# Substitutions in a minibinder against an acetyltransferase

The target is an acetyltransferase: MYNDLTPELVAAREQAVLLSNQYNASFSRPAAERQAILRRLLGSIGEGVHFEPTFRCEFGRNIHIGNNFYANFDCVMLDGGGIFIGDDVLLAPRVGIYTSNHAIDAAERAAGGCYAKPVRIGNRVWIGAGVHVNQGVTIGDGSVIGSGSVVTSDIPPNVVAAGVPCRVLRPITDADKTGFRP

The starting minibinder is: GYSEEDREVLERYLRWFVMVMGDHFGDEYEDEYREAMLEAFEIFMANGMDLEAARDEMLERINEILPEHSEEDREFMLAFMMAMFSAFADR

Structure prediction before any mutation:
Amino acid sequence: MYNDLTPELVAAREQAVLLSNQYNASFSRPAAERQAILRRLLGSIGEGVHFEPTFRCEFGRNIHIGNNFYANFDCVMLDGGGIFIGDDVLLAPRVGIYTSNHAIDAAERAAGGCYAKPVRIGNRVWIGAGVHVNQGVTIGDGSVIGSGSVVTSDIPPNVVAAGVPCRVLRPITDADKTGFRP
Amino acid sequence: GYSEEDREVLERYLRWFVMVMGDHFGDEYEDEYREAMLEAFEIFMANGMDLEAARDEMLERINEILPEHSEEDREFMLAFMMAMFSAFADR
């Protein structure tokens, strides 16, 4: 449990708003320029990291992303507990990743009580539109999360999962291959 | 044997498999799900982590351990195992 209302955390949120506003306003600018803003905002990124506007995050500094990441419009990351994303990840519009919660006790919540657990997203994950990922969740490599899901527990690798609460529907198999070639 | 990291990953995959099979087919066979997953994993490893080479032997073992389930259900279990083992191999 930590106090989320300390002056240090308030200032950190303000800095994240300023940098994310700068990043969002930089749409259409050269990739190198946009990447430079992201390296100031985020904890670490690989190559080919891109967010469509309007990306929002709480701190930014606790977000770590690998290579070849694409997030569609209006994604939100509350990264107080850490967000760790692998390579080749796709986020559809309005995906929210939340690593912190207010205290369930109302008096503790009113005093600024928060707790945080990291979210980990593996390689080659595709998260559908309007999905909410709760604190402490790991989504395994290669998995697909259906639109509108609320992910409250870990998802194994290489599955299709969906629902509220999100549940594994089936494995991804060779039957899902279409023969597409770039 | 397996490295400590490999054992931790396998234990996590085992818990996930048992949970998902319980959700789909019922909790009364949890010991059998666990046995099937562990034996299938040994077959996979003995085949050099080659899923296609191991597939028929894994399925045969699943059929022996879980004879009360339908052939369609056991194919689903196998496909789920193969998805997890593929992820294990890609590490």

All structures and binding outcomes here are predictions, with no laboratory measurements behind them.

## Met84Tyr and Ser86Leu

In helix 4 of the starting binder, Met84 rests against target Pro156, while Ser86 grazes target Asn158. What happens when they become tyrosine and leucine?

Computed binding drops sharply, so the starting design remains the parent, the best design so far. The mutant has no reliable bound structure. A rigid ring may fit poorly where methionine can bend, but either substitution could be responsible.

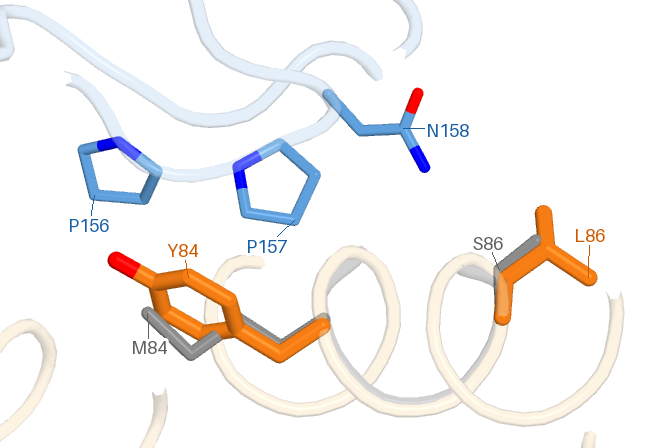
Met84Tyr and Ser86Leu overlaid on the parent's pose, with old side chains gray, new ones orange, and target Pro156, Pro157 and Asn158 blue. Only one of the repeated predictions is pictured each time, with dashes for its possible hydrogen bonds; the text follows the consensus of the predictions, so the two can differ.

## Ala79Trp and Met84Val

Binder Ala79, also in helix 4, contacts target Pro171, and Met84 contacts target Pro156. How does a large tryptophan at 79 fare alongside a shorter valine at 84?

The pair is predicted to destabilize the complex severely, and the model cannot settle on a placement. Tryptophan might crowd the target, or valine might fall short of Pro156.

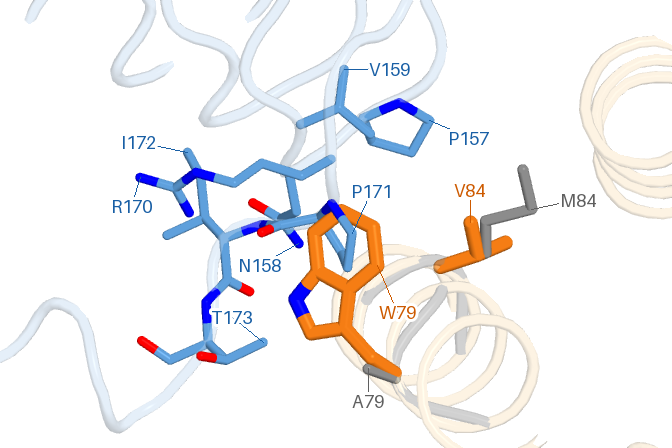
Ala79Trp and Met84Val overlaid on the parent's pose, near target Pro157, Asn158, Pro171 and Thr173.

## Phe80Val and Ala83Ser

Binder Phe80 lies against target Val159, Val168 and Pro171, while Ala83 touches target Asn158 and makes a backbone hydrogen bond to it. Do valine and serine suit these helix 4 sites?

This mutant is less likely to bind, by the model. Ser83 adds a hydrogen bond to the Asn158 backbone, and binder Trp16 and Val20 gain contacts, but Val80 only brushes Pro171. Losing the ring's hydrophobic packing probably outweighs the gains.

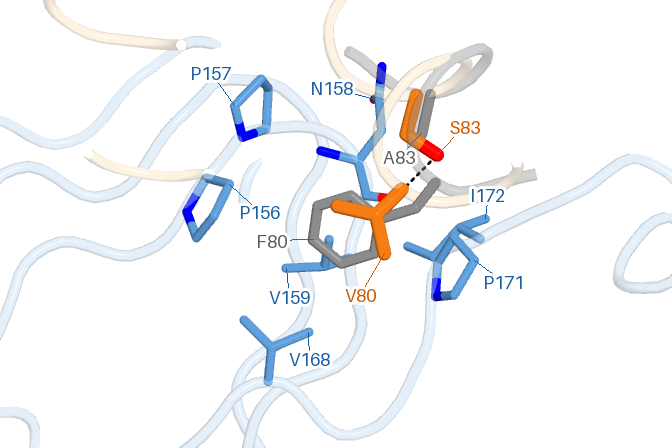
Phe80Val and Ala83Ser beside target Asn158, Val159, Val168 and Pro171.

## Ala83Val and Ala87Val

Binder Ala83 and Ala87, a helical turn apart, sit against target loop residues Asn158 and Pro157, respectively. What follows from enlarging both to valine?

The change is computed to be highly unfavorable, and no dependable binding arrangement emerges. Valine is bulkier and less suited to helices than alanine, so one or both substitutions may disturb a close fit against the loop.

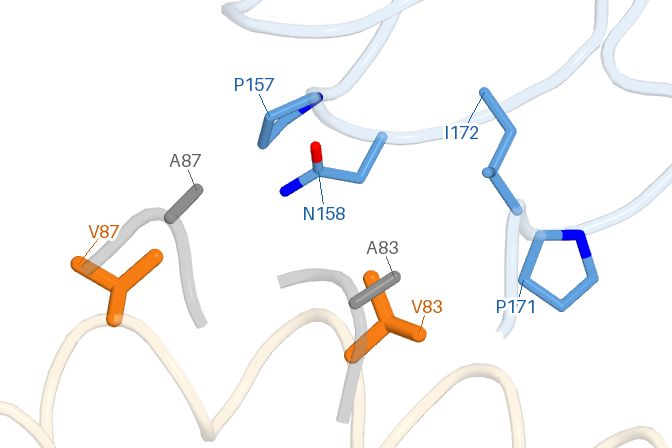
Ala83Val and Ala87Val with target Pro157, Asn158, Pro171 and Ile172.

## Phe80Trp

Binder Phe80 covers the hydrophobic patch of target Val159, Val168 and Pro171. How does a larger aromatic side chain do there?

Tryptophan is predicted to diminish binding greatly. The model finds no convincing complex, which suggests that the fused rings are too large or awkwardly shaped for this site.

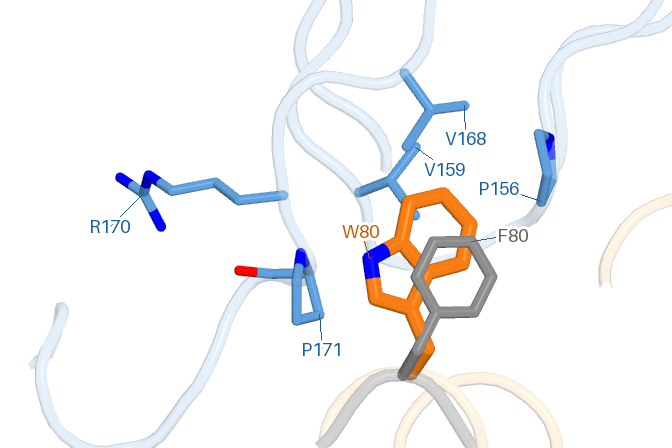
Phe80Trp overlaid on the parent's pose, among target Val159, Val168, Arg170 and Pro171.

## Phe76Leu

Binder Phe76, in helix 4, leans on target Arg170 and Pro171. What does exchanging its ring for leucine do?

Computed binding goes up substantially, and this mutant becomes the parent. Leu76 keeps only the Pro171 contact, while binder Trp16 in helix 1 gains packing against target Thr138 and a hydrogen bond to target Asp154. The smaller side chain may let the whole binder seat more comfortably.

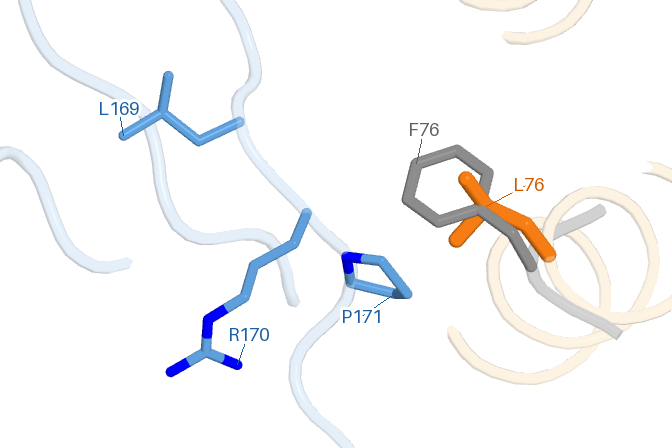
Phe76Leu next to target Leu169, Arg170 and Pro171.

## His24Lys

Binder His24, in helix 1, makes only glancing contact with target Val168 and Leu169. Does a lysine here matter?

By the model, the mutant is far less likely to bind than the Leu76 parent. Its position on the target is uncertain, and histidine's light contacts do not explain so large an effect.

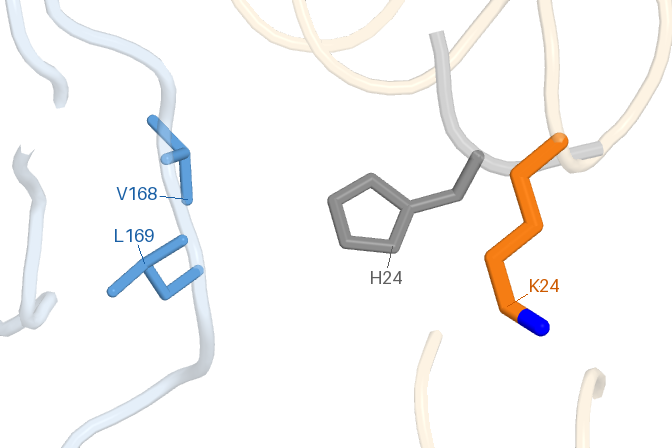
His24Lys overlaid on the parent's pose, beside target Val168 and Leu169.

## Ala79Gln and Phe80Leu

In the parent, Ala79 touches target Pro171, and Phe80 spans target Val159, Val168, Arg170 and Pro171. What comes of glutamine at 79 with leucine at 80?

Together they are computed to be unfavorable. Gln79 keeps Pro171 and reaches target Thr173, but Leu80 merely skims Val159 and Pro171. Poorer coverage of the hydrophobic patch is the likely cost.

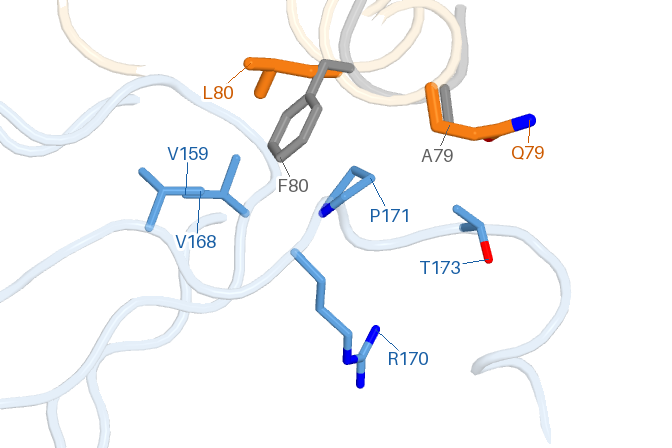
Ala79Gln and Phe80Leu with target Val159, Val168, Pro171 and Thr173.

## Phe80Pro and Asp90Ala

Binder Phe80 occupies that same patch, and Asp90, farther along helix 4, forms a salt bridge with target Arg124. How does the complex respond to proline at 80 and alanine at 90?

It is predicted to be strongly destabilized, with no trustworthy bound structure. Proline tends to disrupt helices and alanine cannot form the salt bridge, so both could contribute.

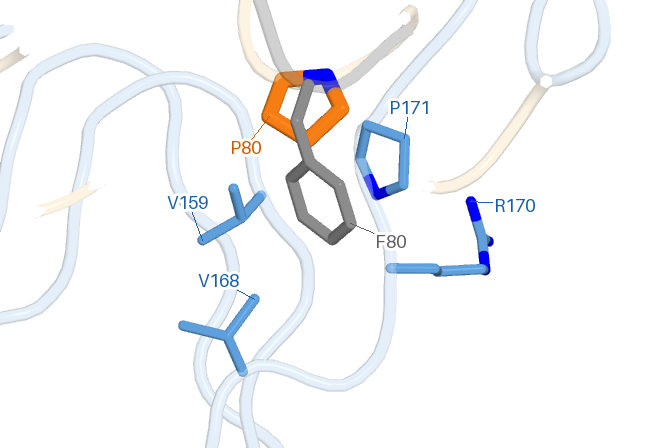
Phe80Pro overlaid on the parent's pose, facing target Val159, Val168, Arg170 and Pro171.

## Ala79Met and Ser86Asp

Binder Ala79 meets target Pro171, while Ser86 lies just within reach of target Asn158. What is the effect of methionine and aspartate in their places?

Computed binding is essentially unchanged, and the parent is kept. Met79 adds contact with target Thr173, and Asp86 still only grazes Asn158. Both positions seem to have some room for variation.

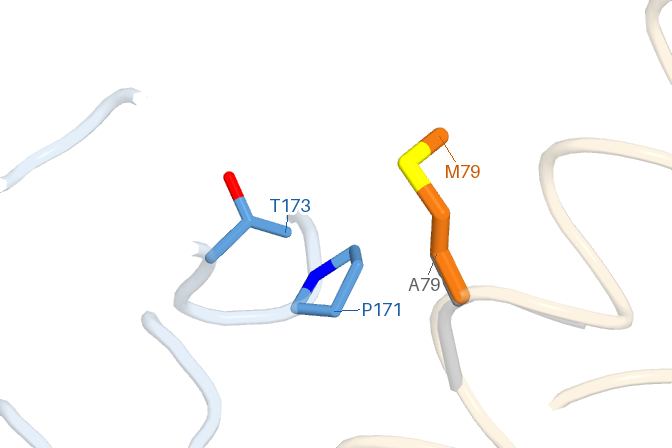
Ala79Met alongside target Pro171 and Thr173.

## Phe80Met and Ala87Thr

Binder Phe80 presses on target Val159, Val168, Arg170 and Pro171, and Ala87 on target Pro157. What if they become flexible methionine and branched threonine?

Binding is predicted to fall steeply, and the model cannot place the mutant with confidence. Methionine may lack the ring's broad surface, or threonine may crowd Pro157; this mutant cannot separate the two.

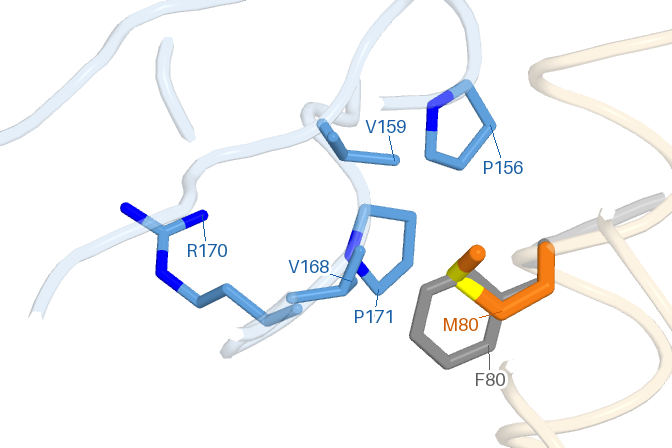
Phe80Met among target Pro156, Val159, Val168, Arg170 and Pro171.

## Met84Leu

The parent's Met84 lies across target Pro156 and Pro157. How does leucine, similarly hydrophobic but branched, compare?

The substitution is predicted to diminish binding. Leu84 retains only Pro157, and binder Trp16 loses its packing against target Thr138 and its hydrogen bond to target Asp154. Methionine's longer reach probably helps align both helices on the target.

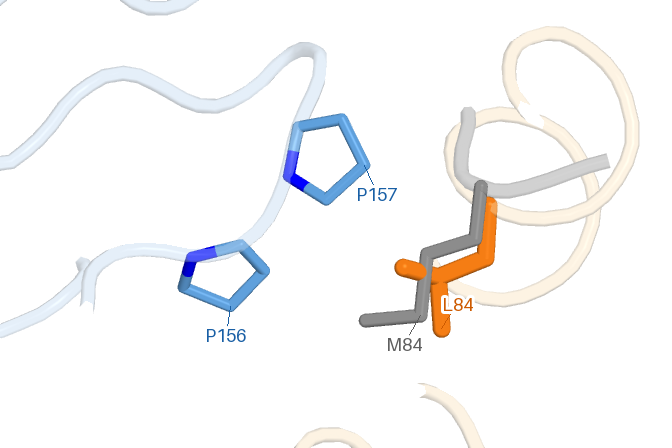
Met84Leu against target Pro156 and Pro157.

## Gly22Asn and His24Met

In binder helix 1, Gly22 has no persistent target contact, and His24 brushes target Val168 and Leu169. What do asparagine at 22 and methionine at 24 bring?

They are predicted to boost binding, and both join Leu76 in the new parent. Asn22 makes no lasting contact and Met24 touches as lightly as histidine, but binder Asp23 gains a salt bridge with target Arg167. Replacing flexible glycine may steady the helix, or methionine may suit its surroundings better; neither can be credited alone.

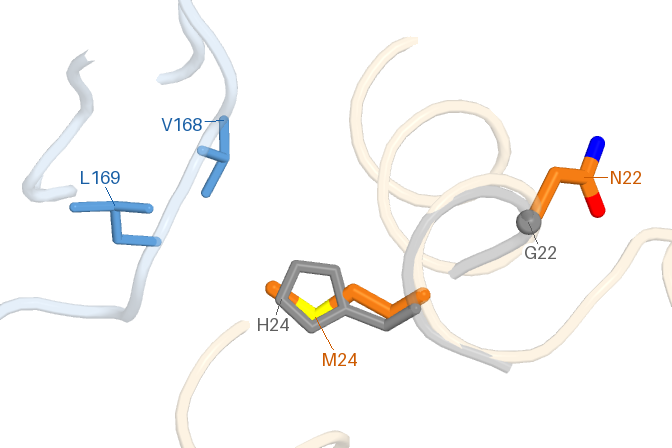
Gly22Asn and His24Met with target Val168 and Leu169.

## Met24Tyr and Phe80Ile

Binder Met24 skims target Val168 and Leu169, while Phe80 covers the patch around target Val159 and Pro171. How do tyrosine at 24 and isoleucine at 80 perform?

Computed binding goes down. Tyr24 packs against Val168 and hydrogen-bonds to the backbone of Val168 and Leu169, but Ile80 holds only Pro171. The new polar contacts apparently cannot make up for the missing phenyl ring.

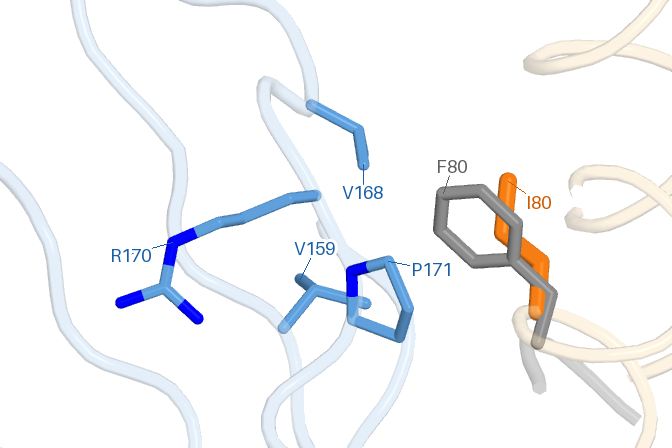
Phe80Ile facing target Val159, Val168, Arg170 and Pro171.

## Val20Ile

Binder Val20, in helix 1, nestles against target Val168. What difference does isoleucine's extra carbon make?

It is computed to be very unfavorable. Ile20 still contacts Val168, but binder Trp16 loses its contact with target Thr138 and its hydrogen bond to target Asp154. The added bulk may nudge helix 1 out of position.

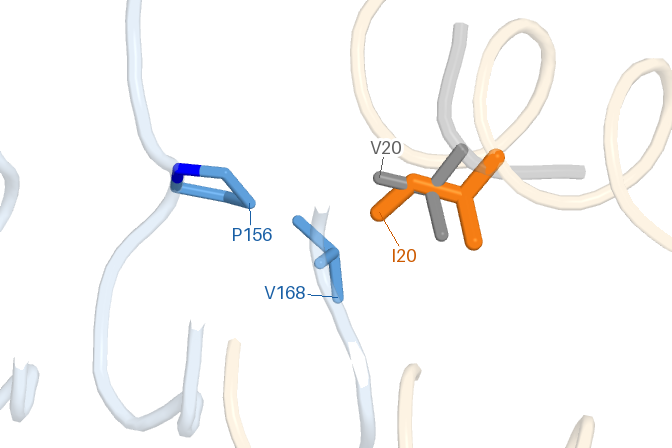
Val20Ile near target Pro156 and Val168.

## Val20Ile and Met24Arg

Binder Val20 rests on target Val168, and Met24 lightly meets Val168 and Leu169. What happens when isoleucine at 20 comes with arginine at 24?

The mutant is less likely to bind than the parent, by the model. Arg24 hydrogen-bonds to the Leu169 backbone, but the same Trp16 interactions disappear, as does binder Asp23's salt bridge to target Arg167. The decline is milder than with Val20Ile alone, so arginine may partly compensate.

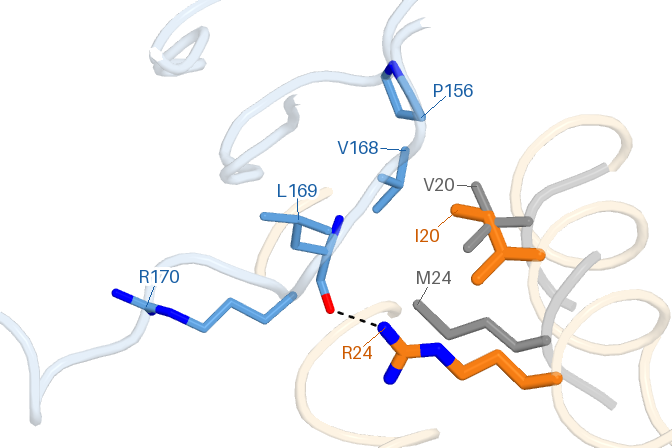
Val20Ile and Met24Arg with target Pro156, Val168, Leu169 and Arg170.

## Val20Ile and Phe80Leu

Binder Val20 and Phe80 both contact target Val168, from different helices. What results from enlarging the first to isoleucine and shrinking the second to leucine?

The combination is predicted to destabilize the complex greatly, leaving no well-defined placement. Extra volume at 20 seemingly cannot replace volume removed at 80, in keeping with the earlier mutants at both sites.

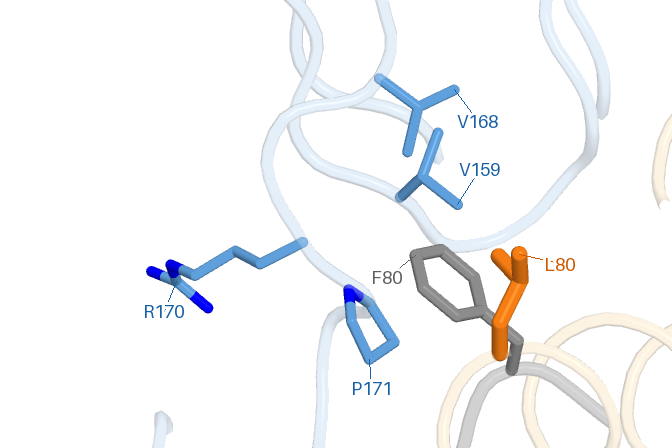
Phe80Leu beside target Val159, Val168, Arg170 and Pro171.

## Tyr13Leu and Met24Trp

In binder helix 1, Tyr13 lies against target Pro157, and Met24 grazes target Val168 and Leu169. How does the design fare with leucine at 13 and tryptophan at 24?

Computed binding falls far below the parent's. Leu13 keeps Pro157 and Trp24 settles against Leu169, but binder Val20 loses Val168 and binder Trp16 loses its hydrogen bond to target Asp154. Either substitution could be shifting the helix.

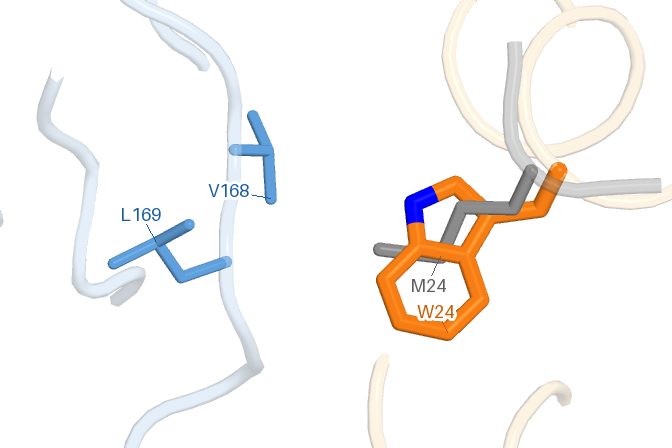
Met24Trp next to target Val168 and Leu169.

## What this target wants from a binder

The best design carries Gly22Asn, His24Met and Phe76Leu, and is predicted to bind far better than the start: GYSEEDREVLERYLRWFVMVMNDMFGDEYEDEYREAMLEAFEIFMANGMDLEAARDEMLERINEILPEHSEEDRELMLAFMMAMFSAFADR

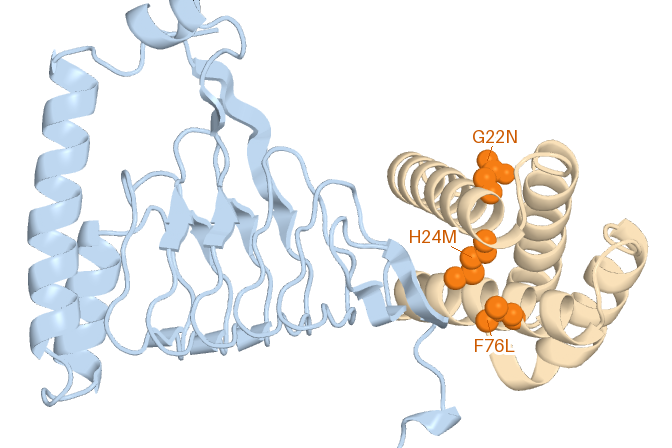
The final complex, with the target pale blue, the binder pale orange, and the side chains from Gly22Asn, His24Met and Phe76Leu as orange spheres.

The predictions favor closely fitted hydrophobic packing from binder helices 1 and 4. In helix 4, they favor phenylalanine at 80, over target Val159, Val168, Arg170 and Pro171. Every mutant replacing it fares worse, although only tryptophan is tested alone. Leucine is preferred to phenylalanine at 76, and methionine to leucine at 84, where it spans target Pro156 and Pro157. Small alanines at 83 and 87 appear to suit the target loop, though that evidence comes from paired substitutions. Positions 79 and 86 accept methionine and aspartate together without benefit.

In helix 1, the favored arrangement has Tyr13 on target Pro157, Met19 on target Pro156 and a compact Val20 on target Val168. Binder Trp16 lies across target Thr138, Asp154, Pro156 and Pro157 and hydrogen-bonds to Asp154. Asn22 and Met24 are favored as a pair, accompanied by a salt bridge from binder Asp23 to target Arg167.

The predictions argue against isoleucine at 20, lysine at 24 and giving up Phe80's packing for extra contacts nearby. They also reward attention to the whole interface, since several outcomes coincide with contact changes away from the substituted residue.